# Recognition of the toxin CcdB by a nanobody

The site considered here on the toxin CcdB, from Alphaproteobacteria, consists mostly of loops, in which hydrophobic side chains mingle with positive charges and polar groups. A binder must cover the nonpolar surface while finding partners for the polar groups it takes out of water.

The target sequence is: MAALDIHANPEPRTRGAMPYVIELQANLLSDLNTRLVAPLAPARLYKGAIPHLNPVIDIAGEPHVLLTHQMAALPARLFAAPPVANAEEHRYEIVAAVDFLVTGI

The starting nanobody (VHH) is: QVQLVESGGGSVQAGGSLRLSCAASGTTSSINAMGWFRQAPGKEREGVAALFKGFDRTYYADSVKGRFTVSLDNAKNTVYLQMNSLKPEDTALYYCAASDGIVDPGYFEEYVDYWGQGTQVTVSA

The predicted pose of the binder on its target:
């Protein structure tokens, strides 16, 4: 099962537009040196969200759009700090978005 | 409100160069994307080049890659299009465009908030 931990975006150049990233990698794979993540952008600012692909995730009471199509693998060491939130309540939507990205269904 | 004013258009022979400028004025702090579109007579408007501040990325149409360079002077709120090795098929009215929102590069045209008036570029054989 994916961790769905939410962290501050470790990349300073994109942090202003995408303040958070979410881990999509299964907990079983936590010994790998990388983490598969996708960025989150504030819903009130993001234009062009695609239904099913870009679900909305609440973070500290503010809605964010999950940019599923912009996944990246980052070094695991960037996620040593505790997560700021967890998206477990949105698990089915997130898994469906990843499934949609890969299969088109 | 944001106003966009293009300059630098003109006529040039094939192989030549031009530099377009687009000065933004008004409430420009909210702009996250700026770029250039062009429309030749009888053709649909097409994207040429863009800068996406929120994604730290640039975009170029395949037809201009390696020949055109887009850049931004943040201090002047001005985006430039350096056009080198110009061809007759580059002849078009060139428009500056900008968006207030965070915009995925693939959807920029659909979410343009501000358009310039256009500046003509004519490239003779």
């Amino acid at each position: 099962m994916a961790a769905l931990d939410i962290h501050a975006n470790p990349e300073p150049r994109t942090r202003g537009a995408m303040p958070y990233v979410i881990e999509l990698q299964a907990n079983l794979l936590s010994d790998l040196n990388t983490r598969l993540v996708a960025p989150l952008a504030p819903a009130r600012l993001y234009k062009g969200a695609i239904p099913h692909l870009n679900p909305v995730i609440d973070i500290a009471g503010e809605p964010h759009v999950l940019l599923t199509h912009q996944m990246a693998a980052l070094p695991a060491r960037l996620f040593a700090a505790p997560p700021v939130a967890n998206a477990e309540e949105h698990r089915y939507e997130i898994v469906a978005a990843v499934d949609f990205l890969v299969t088109g269904i | 409100q944001v106003q966009l004013v293009e300059s630098g258009g003109g006529s040039v022979q094939a192989g030549g160069s031009l530099r377009l400028s687009c000065a933004a004025s008004g409430t420009t702090s909210s702009i996250n994307a700026m770029g250039w579109f062009r429309q030749a007579p009888g053709k649909e408007r097409e994207g040429v080049a863009a800068l996406f501040k929120g994604f730290d990325r640039t975009y170029y149409a395949d037809s201009v890659k390696g020949r055109f360079t887009v850049s931004l002077d943040n201090a002047k709120n001005t985006v430039y299009l350096q056009m080198n090795s110009l061809k007759p098929e580059d002849t078009a009215l060139y428009y500056c465009a900008a968006s207030d929102g965070i915009v995925d590069p693939g959807y920029f045209e659909e979410y343009v908030d501000y358009w310039g008036q256009g500046t003509q570029v004519t490239v003779s054989a």

Residues are numbered sequentially along each chain, not by an antibody scheme. All structures and binding outcomes here are computed, and none is measured in an assay.

At the outset, the binder's CDR3 loop lies along target residues 45 to 50 and also reaches Ala17, His69 and Gln70. Its CDR2 meets target Arg13, Met18, Leu67 and Gln70. Each mutant carries one replacement in the binder and is compared with the running best, initially the starting design.

## Ile102Asn

With Ile102Asn, predicted binding comes out weaker than for the running best. Ile102, in CDR3, rests against target Ala17, Leu45 and Tyr46, while its backbone hydrogen-bonds to the backbone of Leu45 and Lys47. The mutant cannot be placed reliably on the target. A polar amide probably suits this hydrophobic patch poorly, and isoleucine stays.

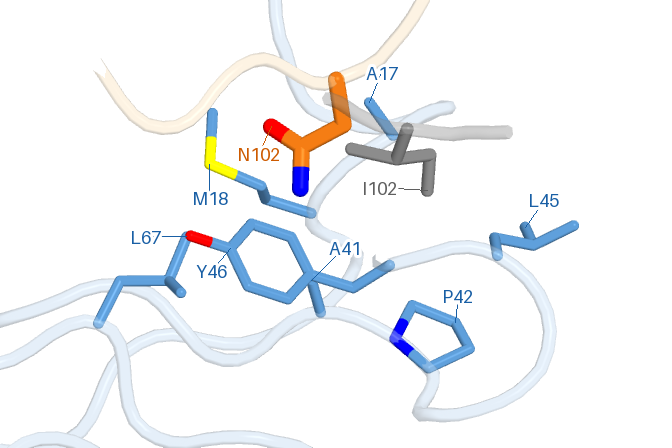
Ile102Asn near target Ala17, Leu45 and Tyr46, with the old side chain gray, the new one orange and target residues blue. Each close-up shows one of several predicted models, with close polar atoms joined by dashes; the text counts only contacts that most of the models share.

## Ser30Asn

The thing to know about Ser30Asn is that it strengthens the predicted interaction with the target. Neither serine nor asparagine makes a persistent target contact from this CDR1 position, so the contacts leave the gain unexplained. Asn30 is carried forward.

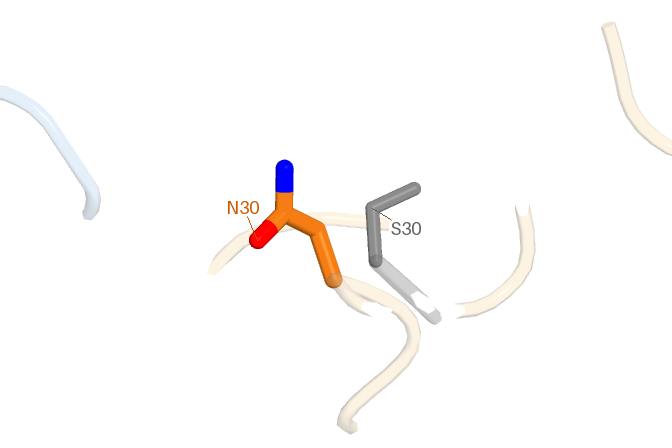
Ser30Asn, with no target residue close enough to be drawn.

## Tyr111Ser

If Tyr111Ser is made, the binder is expected to bind the target worse. The ring of Tyr111, in CDR3, lies against target Lys47 and Gly48, whereas the serine mutant has no dependable binding geometry. Serine keeps a hydroxyl but presumably lacks the surface to cover the lysine's hydrocarbon chain. Tyrosine is retained.

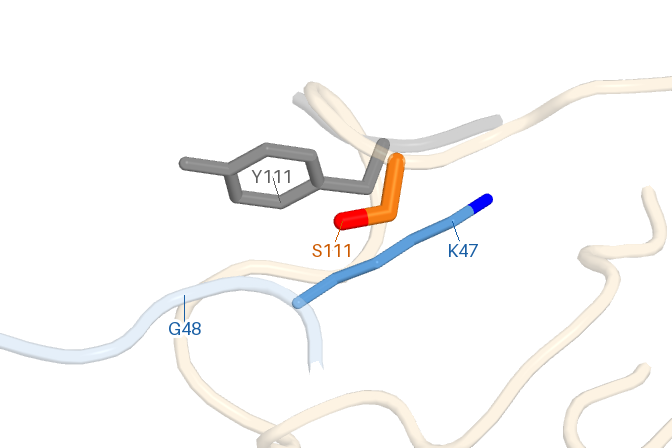
Tyr111Ser beside target Lys47 and Gly48.

## Asn32His

The Asn32His variant shows better computed binding. Asn32, in CDR1, has no lasting contact, but histidine reaches target Ala17. Elsewhere, binder Asp104 settles against target Tyr46, and binder Tyr107 leaves target Ile50. The larger, flat imidazole plausibly helps by covering the alanine's methyl group. His32 joins Asn30 in the running best.

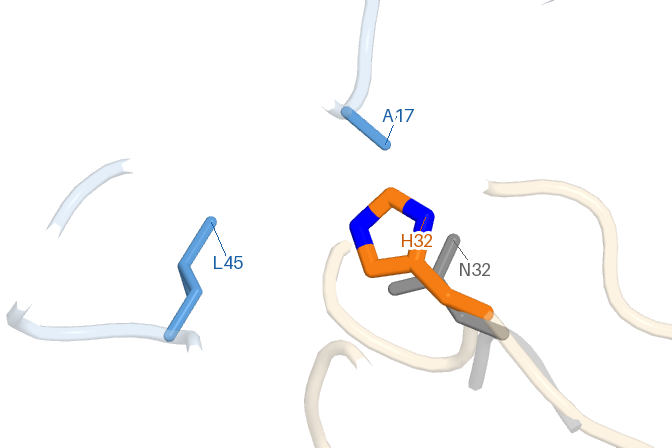
Asn32His near target Ala17 and Leu45.

## His32Ala

With His32Ala, modelled binding is weaker than for the running best. The contact with target Ala17 disappears, as does the packing of binder Asp104 against target Tyr46. Since neither alanine nor asparagine holds Ala17, reach and shape seem to matter more here than nonpolar character alone. Histidine stays.

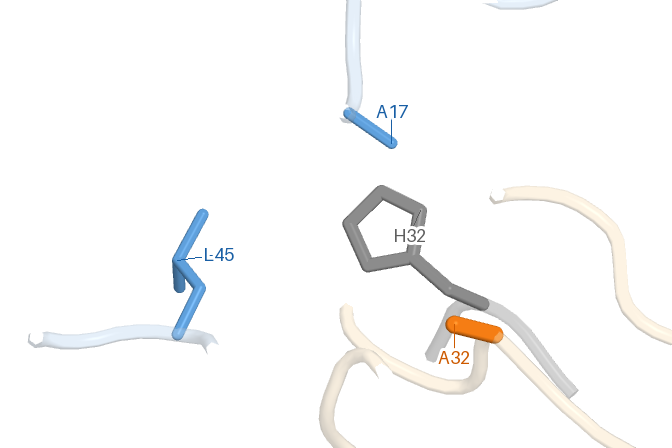
His32Ala near target Ala17 and Leu45.

## Gly101Thr

Gly101Thr greatly weakens the predicted interaction. Gly101, in CDR3, only grazes target Leu45 and Lys47, and the threonine mutant finds no convincing placement. A side chain here may crowd the target, or forbid a backbone conformation that lets neighbouring Ile102 form its hydrogen bonds. Glycine is kept.

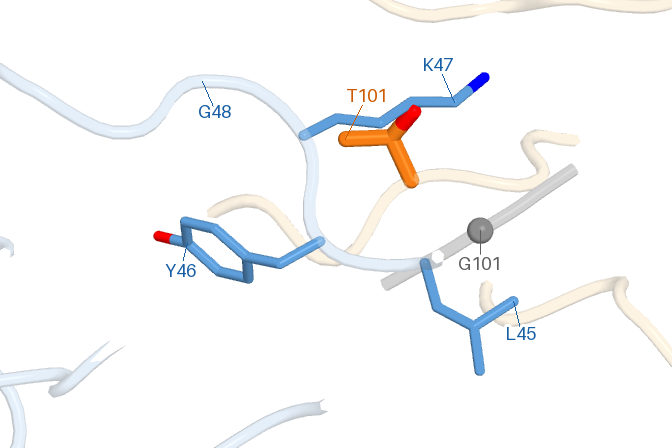
Gly101Thr laid onto the earlier design's pose, beside target Leu45, Tyr46, Lys47 and Gly48.

## Ile102Val

If Ile102Val is made, the binder is predicted to bind worse. Valine preserves the contacts with target Ala17, Leu45 and Tyr46 and the backbone hydrogen bonds, although binder Asp104 no longer rests against Tyr46. One carbon smaller, valine probably fills the patch less completely. Together with the asparagine result, this suggests that both size and hydrophobicity count, and Ile102 remains.

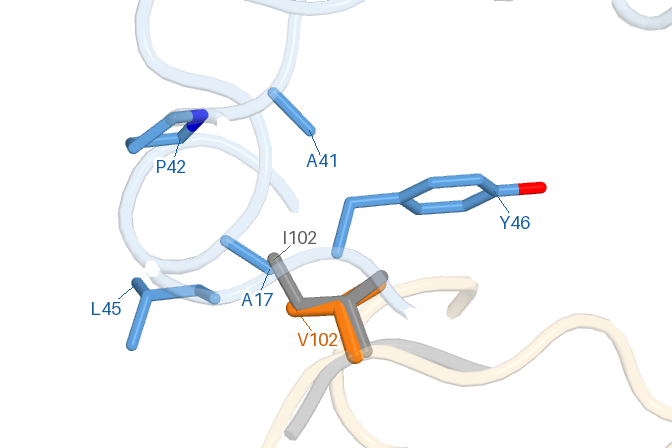
Ile102Val among target Ala17, Ala41, Pro42, Leu45 and Tyr46.

## Phe55Thr

The Phe55Thr variant shows much poorer predicted binding. Phe55, in CDR2, spans target Met18, Leu67 and Gln70, whereas threonine retains only Met18. Methionine and leucine are good partners for an aromatic ring, and the small, partly polar threonine likely leaves much of their surface uncovered. Phenylalanine is retained.

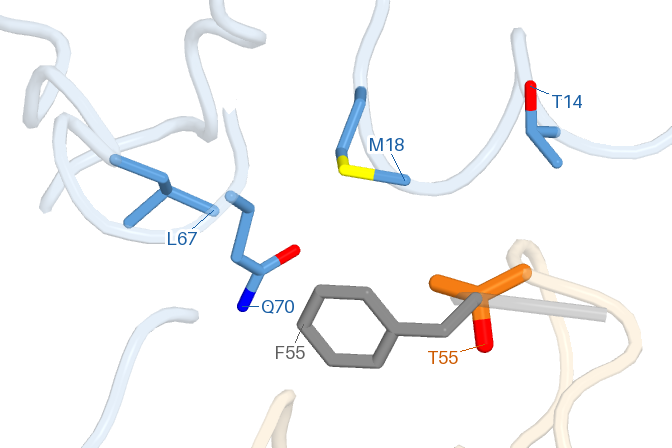
Phe55Thr near target Thr14, Met18, Leu67 and Gln70.

## Gly101Leu

With Gly101Leu, computed binding comes out far weaker than for the running best. The glycine's glancing contact with target Leu45 and Lys47 again gives way to an uncertain complex. Polar threonine and nonpolar leucine fare alike, which points to limited room or backbone geometry as the constraint. Gly101 stays.

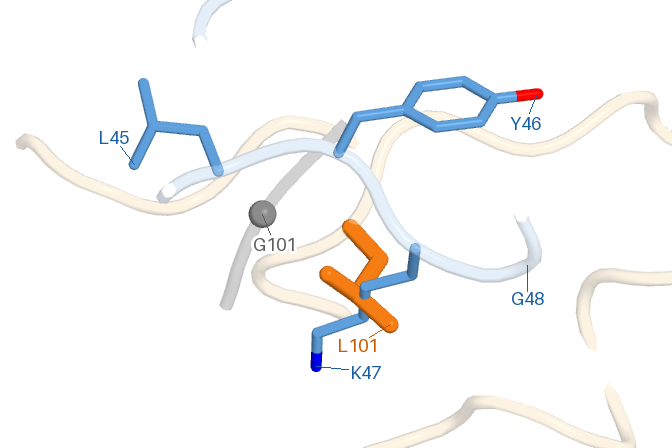
Gly101Leu laid onto the earlier design's pose, beside target Leu45, Tyr46, Lys47 and Gly48.

## Tyr111Leu

The predicted effect of Tyr111Leu is a weaker interaction. Leucine still touches target Lys47 and adds a backbone hydrogen bond to it, but loses Gly48. Binder Tyr107 regains target Ile50, while binder Asp104 gives up both hydrogen bonding and packing with target Tyr46. The gains apparently do not repay the losses, and tyrosine is kept.

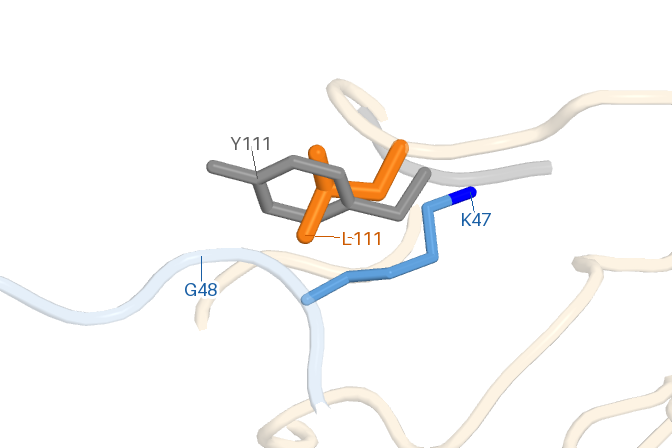
Tyr111Leu beside target Lys47 and Gly48.

## Ser99Val

If Ser99Val is made, the binder is expected to bind far better. Ser99, in CDR3, merely brushes target Lys47, but valine sits against it. At the same time, binder Val103 releases Lys47 and binder Tyr111 releases target Gly48. Lysine is hydrocarbon for most of its length, so a compact nonpolar neighbour may shield that stem while leaving the charged tip available. Val99 is carried forward with Asn30 and His32.

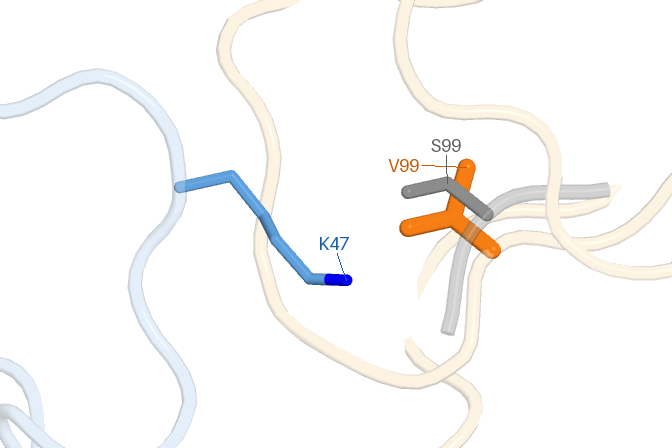
Ser99Val beside target Lys47.

## Tyr111Ile

The Tyr111Ile variant shows much poorer modelled binding. Isoleucine contacts target Lys47 just as tyrosine does, and binder Asp104 even gains a hydrogen bond to target Gln70, so the contacts alone do not explain the decline. An aromatic face may offer the lysine broader coverage or a cation–π attraction that isoleucine cannot. Tyr111 remains.

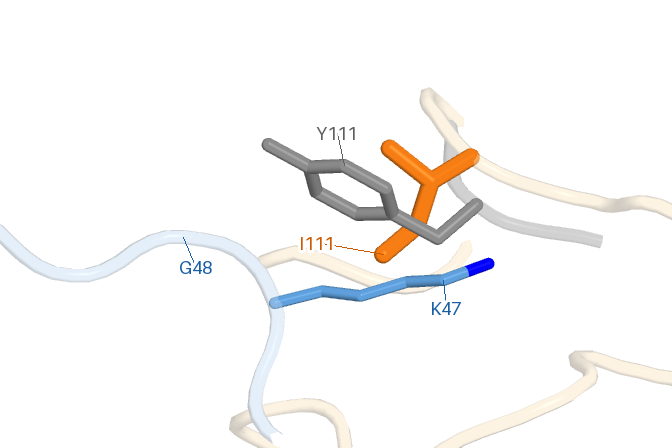
Tyr111Ile beside target Lys47 and Gly48.

## Asp113Ile

With Asp113Ile, predicted binding falls far below that of the running best. Asp113, in CDR3, forms a salt bridge with target Lys47, and the isoleucine mutant has no trustworthy bound arrangement. Nonpolar surface seems to suit the lysine's stem, but it cannot pair with the ammonium tip. Aspartate is retained.

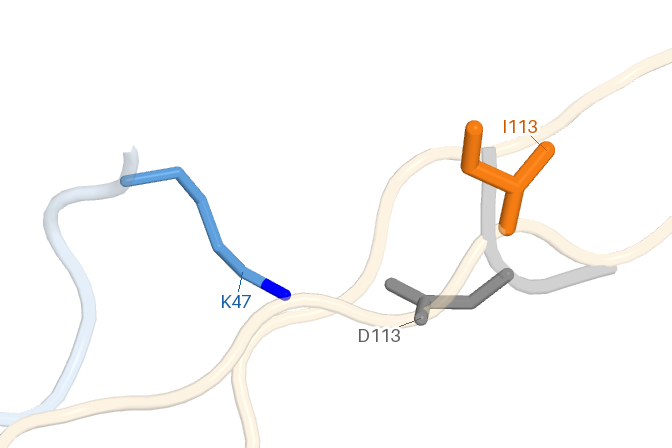
Asp113Ile laid onto the earlier design's pose, beside target Lys47.

## Asp113Gly

Asp113Gly sharply weakens the computed interaction. The salt bridge to target Lys47 is lost, glycine makes no steady contact, and the binder shifts on the target. Because a bulky residue and a minimal one both cost so much, the missing carboxylate is the likely common cause. Asp113 stays.

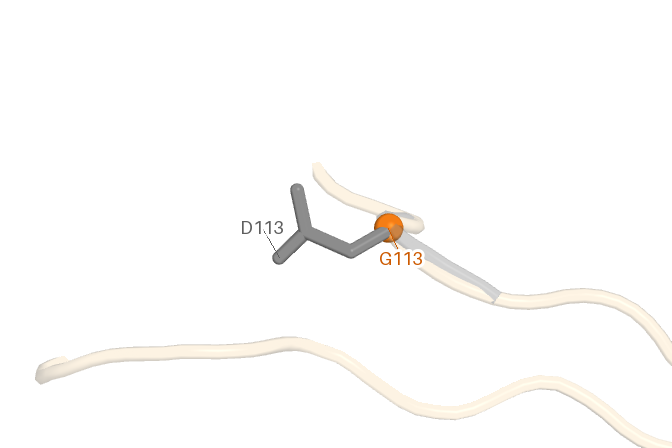
Asp113Gly with the old binder laid onto the new pose and no target residue close enough to be drawn.

## Asp100Val

If Asp100Val is made, the binder is predicted to bind much worse. This CDR3 position keeps its backbone hydrogen bond to target Lys47, and binder Tyr111 regains target Gly48, so the contacts do not account for the loss. Aspartate may support the loop's shape or add negative charge near a basic site. It is kept.

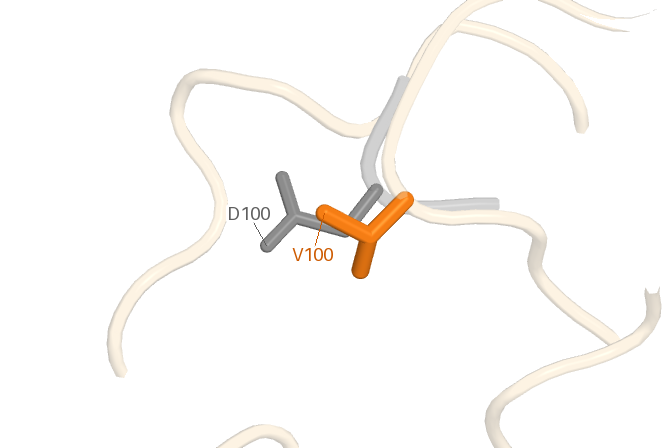
Asp100Val, with no target residue close enough to be drawn.

## Tyr111Val

The Tyr111Val variant shows far poorer predicted binding, although valine, like tyrosine, touches target Lys47. Serine, leucine, isoleucine and valine all lack a ring and all fall short, which suggests that the broad aromatic side chain matters beyond simple contact. Tyrosine stays.

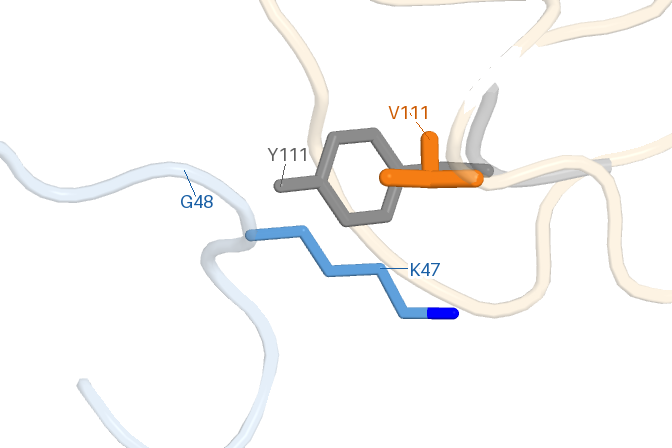
Tyr111Val beside target Lys47 and Gly48.

## Val99Asn

With Val99Asn, computed binding is far weaker than for the running best. Asparagine loses valine's hold on target Lys47, and the return of binder Val103 to that lysine does not compensate. Polar serine and asparagine both trail valine, supporting the inference that this position favors a nonpolar group. Val99 is retained.

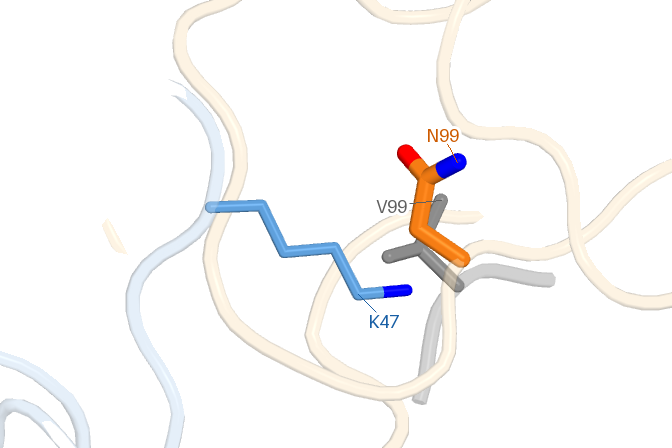
Val99Asn beside target Lys47.

## The resulting complex

The best design overall is Ser30Asn + Asn32His + Ser99Val, which is predicted to bind far better than the starting nanobody. Its interface is modelled with confidence, and in it binder Asn30 rests against target Leu45, a contact not seen when that replacement is first made.

Its sequence is: QVQLVESGGGSVQAGGSLRLSCAASGTTSNIHAMGWFRQAPGKEREGVAALFKGFDRTYYADSVKGRFTVSLDNAKNTVYLQMNSLKPEDTALYYCAAVDGIVDPGYFEEYVDYWGQGTQVTVSA

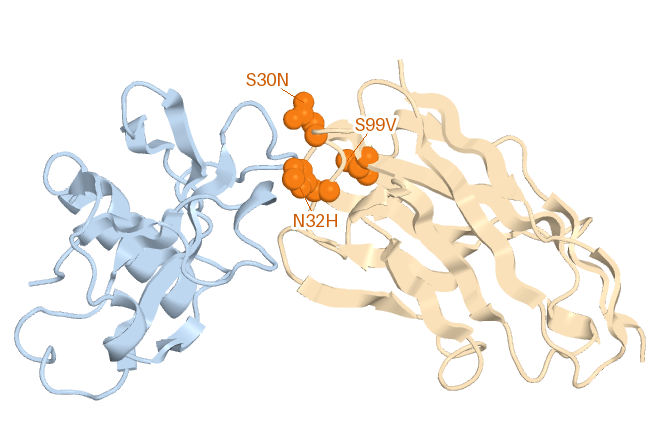
The whole final complex, with the target pale blue, the binder pale orange and the side chains that differ from the start as orange spheres.

## What CcdB wants from a binder

The predictions favor, above all, a binder that surrounds target Lys47 with complementary groups: nonpolar Val99 and aromatic Tyr111 against its side chain, the carboxylate of Asp113 at its charge, and hydrogen bonds from the backbone of Asp100 and Ile102. Glycine is preferred at binder position 101 and aspartate at 100, possibly for the loop's shape.

They also favor well-covered hydrophobic patches. Binder Ile102 fits target Ala17, Leu45 and Tyr46, with His32 adding cover on Ala17, while the ring of binder Phe55 spans target Met18, Leu67 and Gln70. Binder Asp56 forms a salt bridge with target Arg13, and binder Asp104 hydrogen-bonds to target Tyr46 and His69, though neither position is tested by replacement.

The changes to avoid, by these predictions, are smaller side chains at binder positions 32, 55 and 102, polar ones at 99 and 102, added bulk at 101, loss of the ring at 111, and loss of the aspartate at 100 or 113.